Mutating a nanobody against translation initiation factor IF-1

Target, IF-1 from a Limisphaerales bacterium (possibly one domain of it): MSPASKIMLEGTVVETLPNGTCLVELSNGHRLIGWWPKRVVRVDLKPGDRVQVEVKFFDLSHGKLIRKVE

Starting nanobody: QVQLVESGGGLAKPGGSLRLSCVATGTDVSDNYVGWYRQAPGKDRELVAEISFFGGTDYADSVKGRFTISRDDAKNAVYLQMSDLKSEDTAVYYCNIDVLVTVGGDYDPVDYWGQGTRVTVSS

In silico complex, binder last:
Amino acid sequence: MSPASKIMLEGTVVETLPNGTCLVELSNGHRLIGWWPKRVVRVDLKPGDRVQVEVKFFDLSHGKLIRKVE
Amino acid sequence: QVQLVESGGGLAKPGGSLRLSCVATGTDVSDNYVGWYRQAPGKDRELVAEISFFGGTDYADSVKGRFTISRDDAKNAVYLQMSDLKSEDTAVYYCNIDVLVTVGGDYDPVDYWGQGTRVTVSS
């Protein structure tokens, strides 16, 4: 089975958004909307926090939040 | 536990249509990336179509304009409408869901696969 179409990236929370998503900036300056799955307990995020996101090549504007990183 | 059940495969003639279904339990299709893959005899598995958690879609070049992926959140199902079928579409079709799960404290993305449903296109 091949999950090769997904990329794991690290970025910085720029802003939290009203619907529980957040704006994440990658090291190259690209920004995407990070999204917590509804069925998991969310980790509180704030501007400046580092996060790991899963991104699919076909949509670089959004990503699934995986975790807050140190 | 996440489970996926595919159905709708079968025998079709060239130019015909089939609709594949993938019903999920243990997670929501609207919360995850969901895809259809296929594997023909003697070939590697390939991505056919994918739908993101916010509704964006993508397709392999070989199926663009002929196949449509869709999602029904109320039924927790993802579909592949296949039209204008060709012999090269003959394969086992697998549903895939990429789910954030936890065991022992940390979340990791895990791929779940169905058992597959066979599509045969022949004259």
């Amino acid at each position: 089975m091949s999950p090769a179409s997904k990329i794991m990236l690290e970025g910085t929370v720029v802003e939290t958004l009203p619907n529980g998503t957040c704006l994440v900036e990658l090291s190259n300056g690209h920004r995407l909307i990070g999204w917590w799955p509804k069925r998991v307990v969310r980790v509180d995020l704030k501007p400046g926090d580092r996060v790991q996101v899963e991104v699919k090549f076909f949509d670089l504007s959004h990503g699934k939040l995986i975790r807050k990183v140190e | 536990q996440v489970q996926l059940v595919e159905s709708g495969g079968g025998l079709a003639k060239p130019g015909g249509s089939l609709r594949l279904s993938c019903v999920a339990t243990g997670t929501d299709v609207s919360d995850n990336y969901v895809g259809w893959y296929r594997q023909a005899p003697g070939k590697d598995r390939e991505l056919v179509a994918e739908i993101s958690f916010f509704g964006g879609t993508d397709y392999a070049d070989s199926v663009k304009g002929r196949f449509t992926i869709s999602r029904d959140d109320a039924k927790n199902a993802v579909y592949l409408q296949m039209s204008d079928l060709k012999s090269e579409d003959t394969a086992v079709y697998y549903c895939n869901i990429d789910v954030l799960v936890t065991v022992g404290g940390d979340y990791d993305p895990v791929d779940y696969w169905g058992q597959g449903t066979r599509v045969t296109v022949s004259s």

The site spans the target's strands and loops. It includes basic residues (Lys6, Lys38, Arg39, Lys56, Lys64, Arg67), acidic ones (Glu54, Asp59), rings (Trp35, Phe58, His62) and aliphatic side chains (Pro37, Val40, Ile66). Numbering is sequential along each chain, without an antibody scheme.

Every structure and binding outcome here comes from computation, not measurement. Each variant is built on and compared with the reference, the best design so far. Mutations are always in the binder.

1. Q: Will T27R, in CDR1, let the binder engage the target more strongly? A: No, less strongly, by prediction. Thr27 only grazes the target's Arg39, and the variant cannot be placed with confidence. Arginine could repel Arg39, but without reliable contacts that is conjecture.

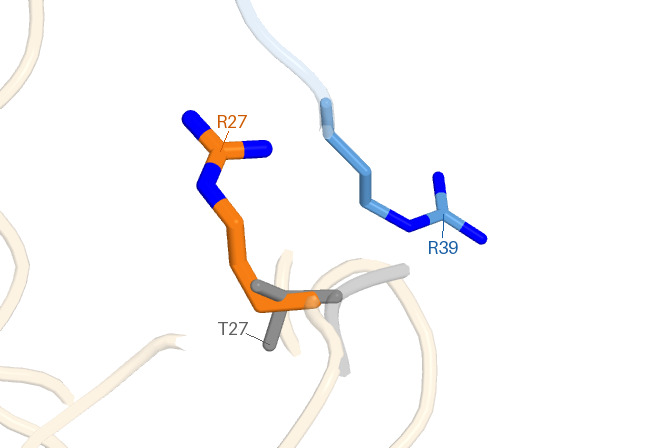
T27R near target Arg39, overlaid on the reference pose, with the old side chain gray, the new one orange and target residues blue. Here and below, any dashes link polar atoms that lie close in one sampled model; a bond that most other predictions lack is treated as absent in the text.

2. Q: Is Y33I, in CDR1, expected to be affinity-enhancing or affinity-reducing? A: Expected to be reducing. Tyr33 rests against the target's Lys56 and Lys64, while the isoleucine variant has no dependable pose. A flat ring may cover long lysine side chains better than a short, branched group does.

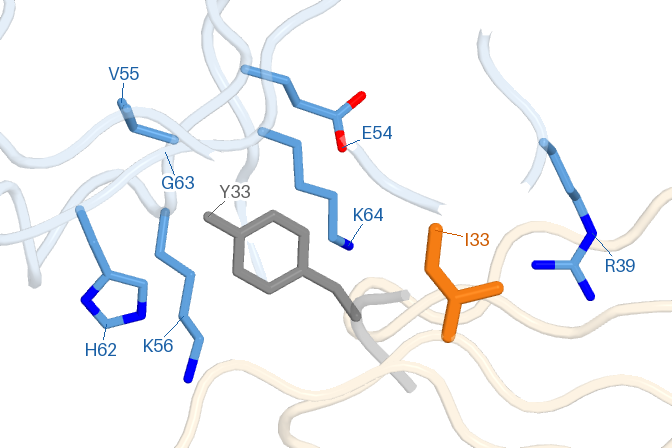
Y33I with target Glu54, Lys56, His62 and Lys64.

3. Q: Is predicted binding enhanced by the D98Y variant, in CDR3? A: No, diminished. Asp98 forms salt bridges with the target's Lys6 and Lys64, and its backbone hydrogen-bonds to Lys64. The variant's placement is uncertain. Losing the charge that pairs with both lysines probably outweighs any relief from the target's nearby, like-charged Glu54.

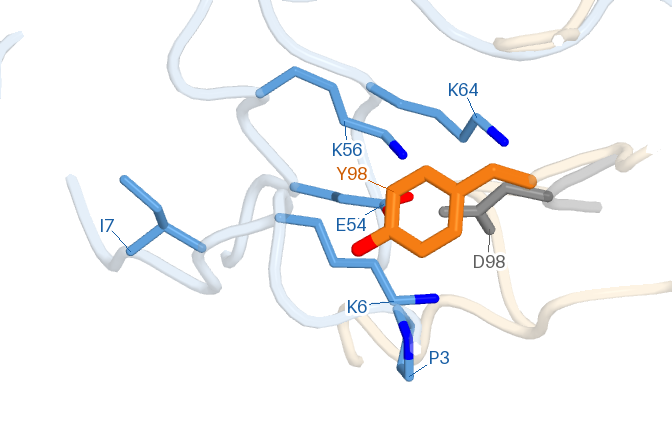
D98Y overlaid on the reference pose, with target Lys6, Glu54 and Lys64.

4. Q: What would you expect T27V, in CDR1, to do to the strength of binding, if anything? A: Probably weaken it, though the prediction is tentative. Valine keeps threonine's shape but lacks its hydroxyl, and no trustworthy pose emerges. Thr27's faint contact with the target's Arg39 does not explain this, and charge repulsion cannot account for both substitutions here.

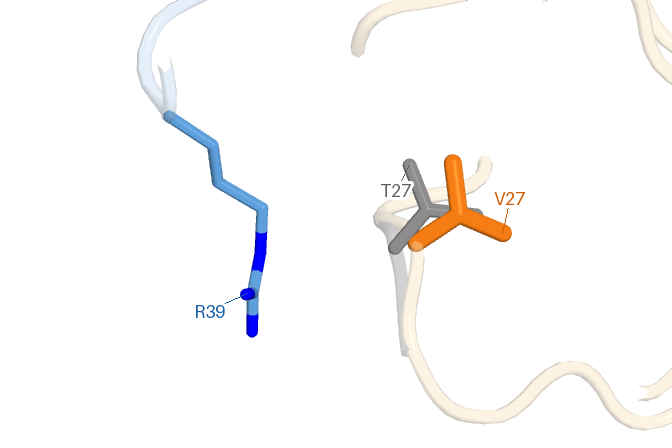
T27V overlaid on the reference pose, beside target Arg39.

5. Q: Can the D111A variant, in CDR3, out-bind the reference in the model? A: No, it falls short. Asp111 makes a salt bridge with the target's Lys6, which alanine cannot form. The variant has no reliable placement, however, so it is unclear whether the missing bridge or a change in the loop is responsible.

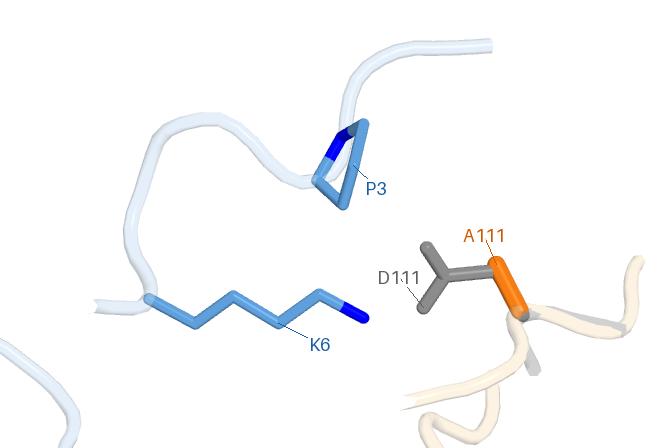
D111A overlaid on the reference pose, with target Pro3 and Lys6.

6. Q: Will F54L, in CDR2, let the binder engage the target more strongly? A: No, less strongly, as modelled. Phe54 lies against the target's His62, and with leucine the pose becomes uncertain. Both side chains are hydrophobic, so the ring's size or flat face may be what counts.

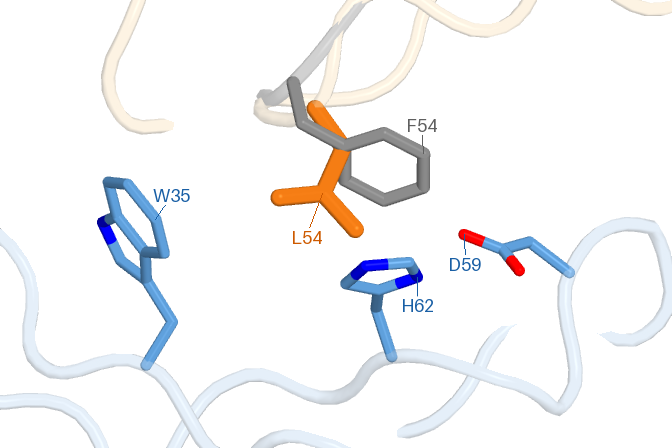
F54L overlaid on the reference pose, with target Trp35, Asp59 and His62.

7. Q: Is Y33D, in CDR1, expected to be affinity-enhancing or affinity-reducing? A: Expected to be reducing. Aspartate could in principle pair with the target's Lys56 or Lys64, where Tyr33 packs, but no convincing pose results. Together with Y33I, this suggests that neither a short hydrophobe nor an acid replaces the tyrosine ring.

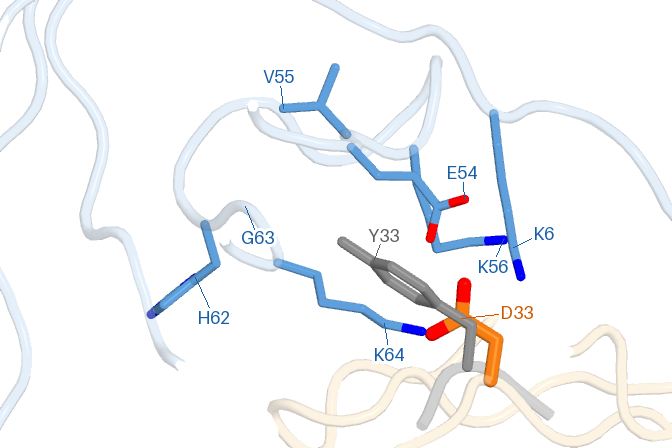
Y33D with target Glu54, Lys56 and Lys64.

8. Q: Is predicted binding enhanced by the D111P variant, in CDR3? A: No, essentially unaltered. The salt bridge to the target's Lys6 disappears, and Pro111 makes no consistent target contact. Elsewhere, the binder's Tyr33 trades target Lys64 for Glu54, and its Phe53 picks up Lys64. The bridge thus seems dispensable, and proline may support the loop in a way alanine does not. The starting design remains the reference.

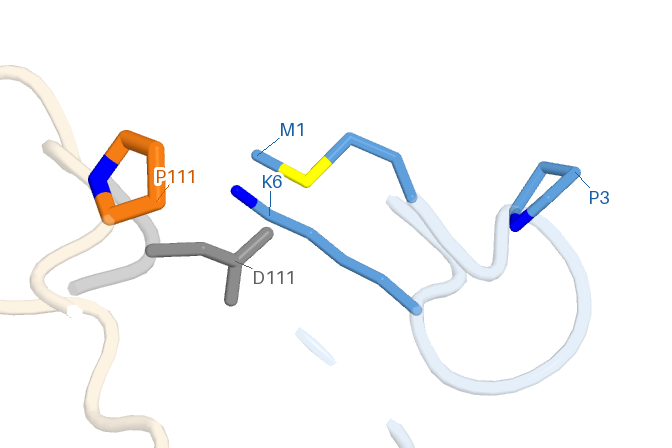
D111P with target Met1, Pro3 and Lys6.

9. Q: What would you expect Y107N, in CDR3, to do to the strength of binding, if anything? A: It is predicted to strengthen it. Tyr107 leans on the target's Val40, and its backbone hydrogen-bonds to Arg67. Asn107 keeps that bond but leaves Val40 to pack against Ile66 and hydrogen-bond to Ile66's backbone. A small amide seems well suited to this strand's available backbone groups. This variant becomes the reference.

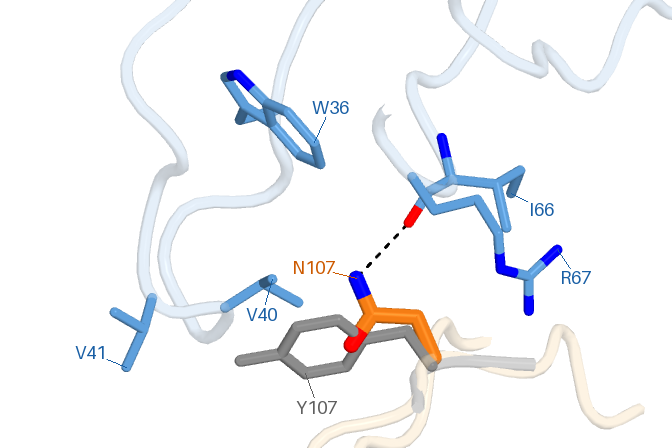
Y107N with target Val40, Ile66 and Arg67.

10. Q: Can the variant combining S30D in CDR1 and F53L in CDR2 out-bind the reference in the model? A: Yes, by a wide margin. Ser30 only brushes the target's Lys38, whereas Asp30 forms a salt bridge with it. Leu53 packs against the target's Trp35, as Phe53 does. The binder's Tyr33 also leaves target Lys64 and gains packing and a hydrogen bond with Asp59. The new charge pair is a plausible contributor, but neither mutation is tested alone. Both join Y107N in the reference.

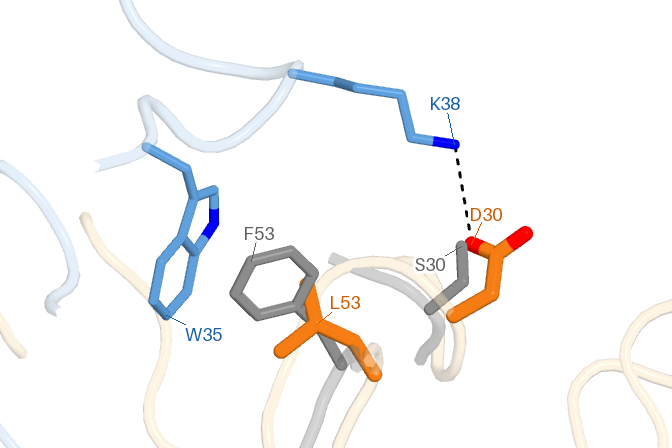
S30D and F53L with target Trp35 and Lys38.

11. Q: Will F54G, in CDR2, let the binder engage the target more strongly? A: No, less strongly, by prediction. Phe54 now packs against the target's Trp35 and His62, while glycine scarcely reaches Asp59 and His62. The binder's Tyr33 shifts from target Asp59 to Glu54, and its Asp28 gains contact with Lys38. As with leucine, losing the ring is a likely cause.

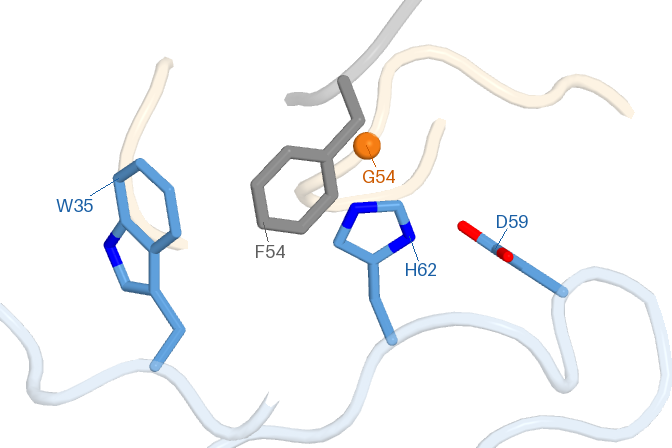
F54G with target Trp35, Asp59 and His62.

12. Q: Is D31R in CDR1, together with N107D in CDR3, expected to be affinity-enhancing or affinity-reducing? A: Expected to be greatly reducing. Asp31 nestles against the target's Pro37 and Lys38 and hydrogen-bonds to Lys38's backbone. Arg31 bonds to the backbone of Trp36 and Lys38 but presses against like-charged Arg39. The pose shifts, and Asp107 pairs with target Lys38 instead of holding Ile66 and Arg67. The binder's Asp30 loses its Lys38 bridge, and its Leu100 loses Val40. Either mutation, or both, could be responsible.

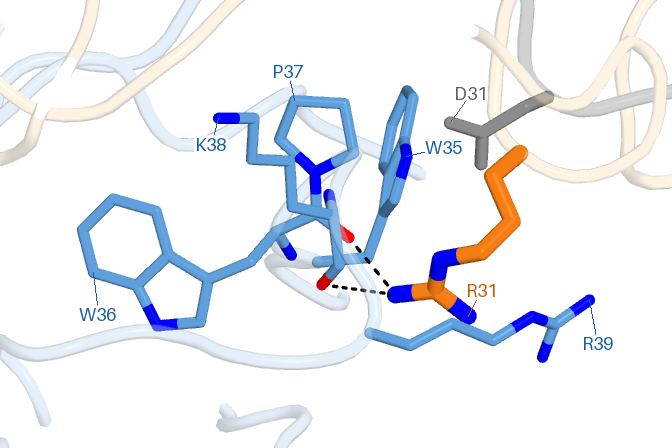
D31R with target Trp36, Pro37, Lys38 and Arg39.

13. Q: Is predicted binding enhanced by the L100W variant, in CDR3? A: No, sharply diminished. Leu100 sits among the target's Pro37, Val40 and Ile66. Tryptophan keeps those contacts and also reaches Lys64 and Leu65, while the binder's Asp108 gains a salt bridge with Arg67. However, the binder's Asn107 gives up packing on Ile66 for Val40. The bulky ring may crowd this patch and displace its neighbor despite touching more of the target.

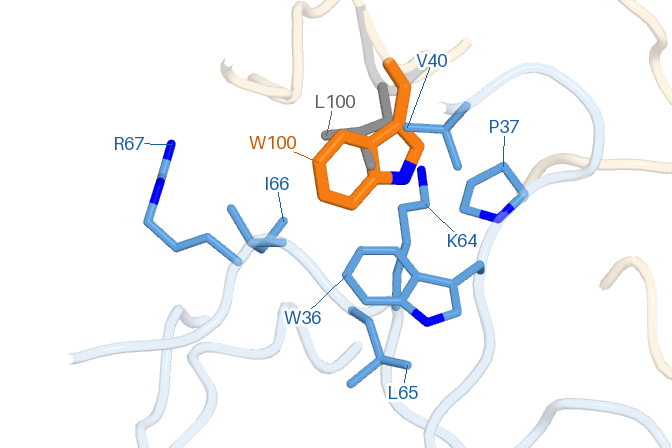
L100W with target Pro37, Val40, Lys64, Leu65 and Ile66.

14. Q: What would you expect L53Q with F54Q, both in CDR2, to do to the strength of binding, if anything? A: They are predicted to weaken it. Gln53 retains leucine's contact with the target's Trp35, but Gln54 keeps only His62 and loses Trp35. The binder's Tyr33 moves from target Asp59 to Glu54 and Lys64. Polar amides may cover these rings poorly, though the two mutations' effects cannot be separated.

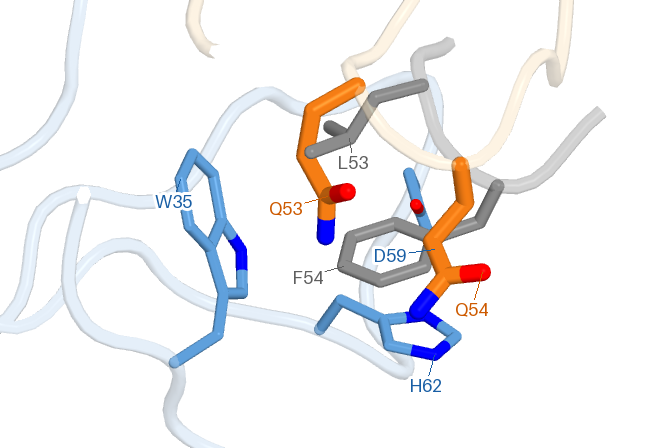
L53Q and F54Q with target Trp35, Asp59 and His62.

15. Q: Can the D31K variant, in CDR1, out-bind the reference in the model? A: No, it falls far short. Asp31 fits against the target's Pro37 and Lys38, whereas the lysine variant yields no reliable pose. This single change, consistent with the variant containing D31R, suggests that a long, positive side chain is unwelcome beside target Lys38 and Arg39.

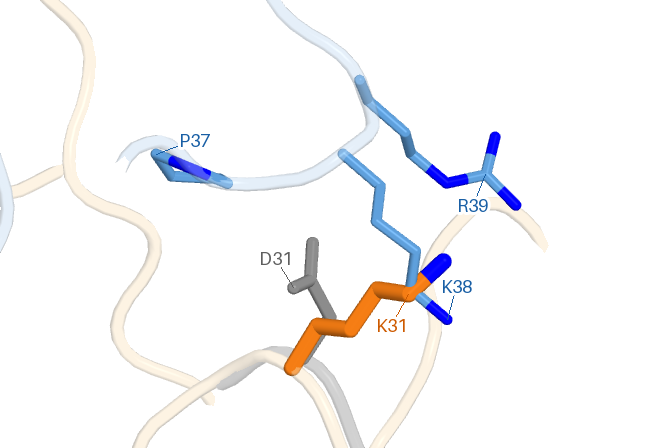
D31K overlaid on the reference pose, with target Pro37, Lys38 and Arg39.

16. Q: Will E50K in CDR2, together with D98N in CDR3, let the binder engage the target more strongly? A: No, far less strongly, as modelled. Glu50 pairs with the target's Lys56 and touches Phe58, while Asp98 bridges Lys6 and Lys64. The variant reverses one charge, removes the other and cannot be placed confidently. Lost charge pairing is a likely reason, though each mutation's share is unknown.

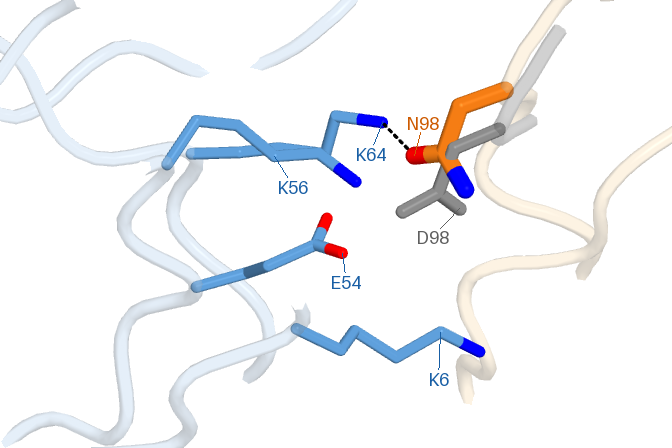
D98N with target Lys6, Glu54, Lys56 and Lys64.

17. Q: Is D58R, in CDR2, expected to be affinity-enhancing or affinity-reducing? A: Expected to be reducing. Both Asp58 and Arg58 pack against the target's Phe58, so the contacts do not explain the difference. Added positive charge may simply suit this lysine-rich site poorly.

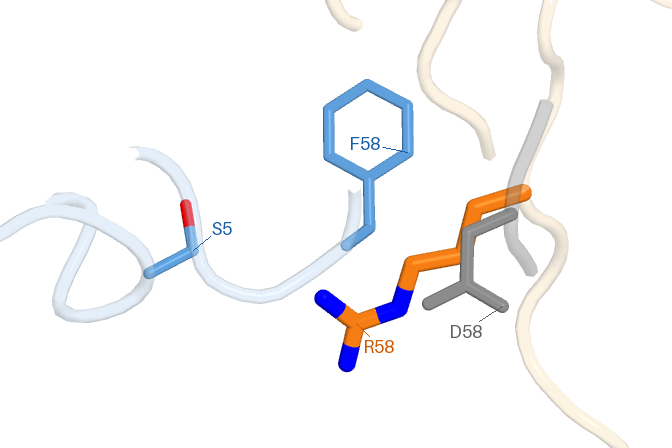
D58R with target Ser5 and Phe58.

The best design overall is variant 10, carrying S30D, F53L and Y107N. It is predicted to bind far better than the start, with moderate confidence in its interface.

Final nanobody: QVQLVESGGGLAKPGGSLRLSCVATGTDVDDNYVGWYRQAPGKDRELVAEISLFGGTDYADSVKGRFTISRDDAKNAVYLQMSDLKSEDTAVYYCNIDVLVTVGGDNDPVDYWGQGTRVTVSS

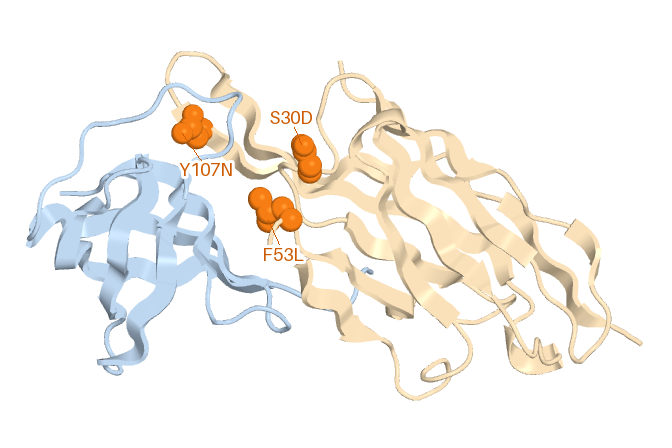
The whole final complex, with the target pale blue, the binder pale orange and side chains that differ from the start as orange spheres.

The predictions favor a binder that meets this target's basic residues with acids: Asp28 opposite Arg39, Asp30 opposite Lys38, Glu50 opposite Lys56, and Asp98 between Lys6 and Lys64. Of these, only Asp98 is mutated alone. The binder's Asp31 suits the target's Pro37–Lys38 loop, while its Asp111 can give way to proline, though not alanine.

They also favor rings at binder positions 33 and 54: tyrosine against the target's Trp35, Lys56, Phe58 and Asp59, and phenylalanine against Trp35 and His62. Leucine serves at 53, beside target Trp35, and at 100, in the Pro37, Val40 and Ile66 patch. At 107 they prefer a small amide that hydrogen-bonds to the target's Ile66 backbone.

They disfavor positive side chains at binder positions 27, 31 and 58, removal of the rings at 33 and 54 or the acid at 98, and tryptophan's bulk at 100.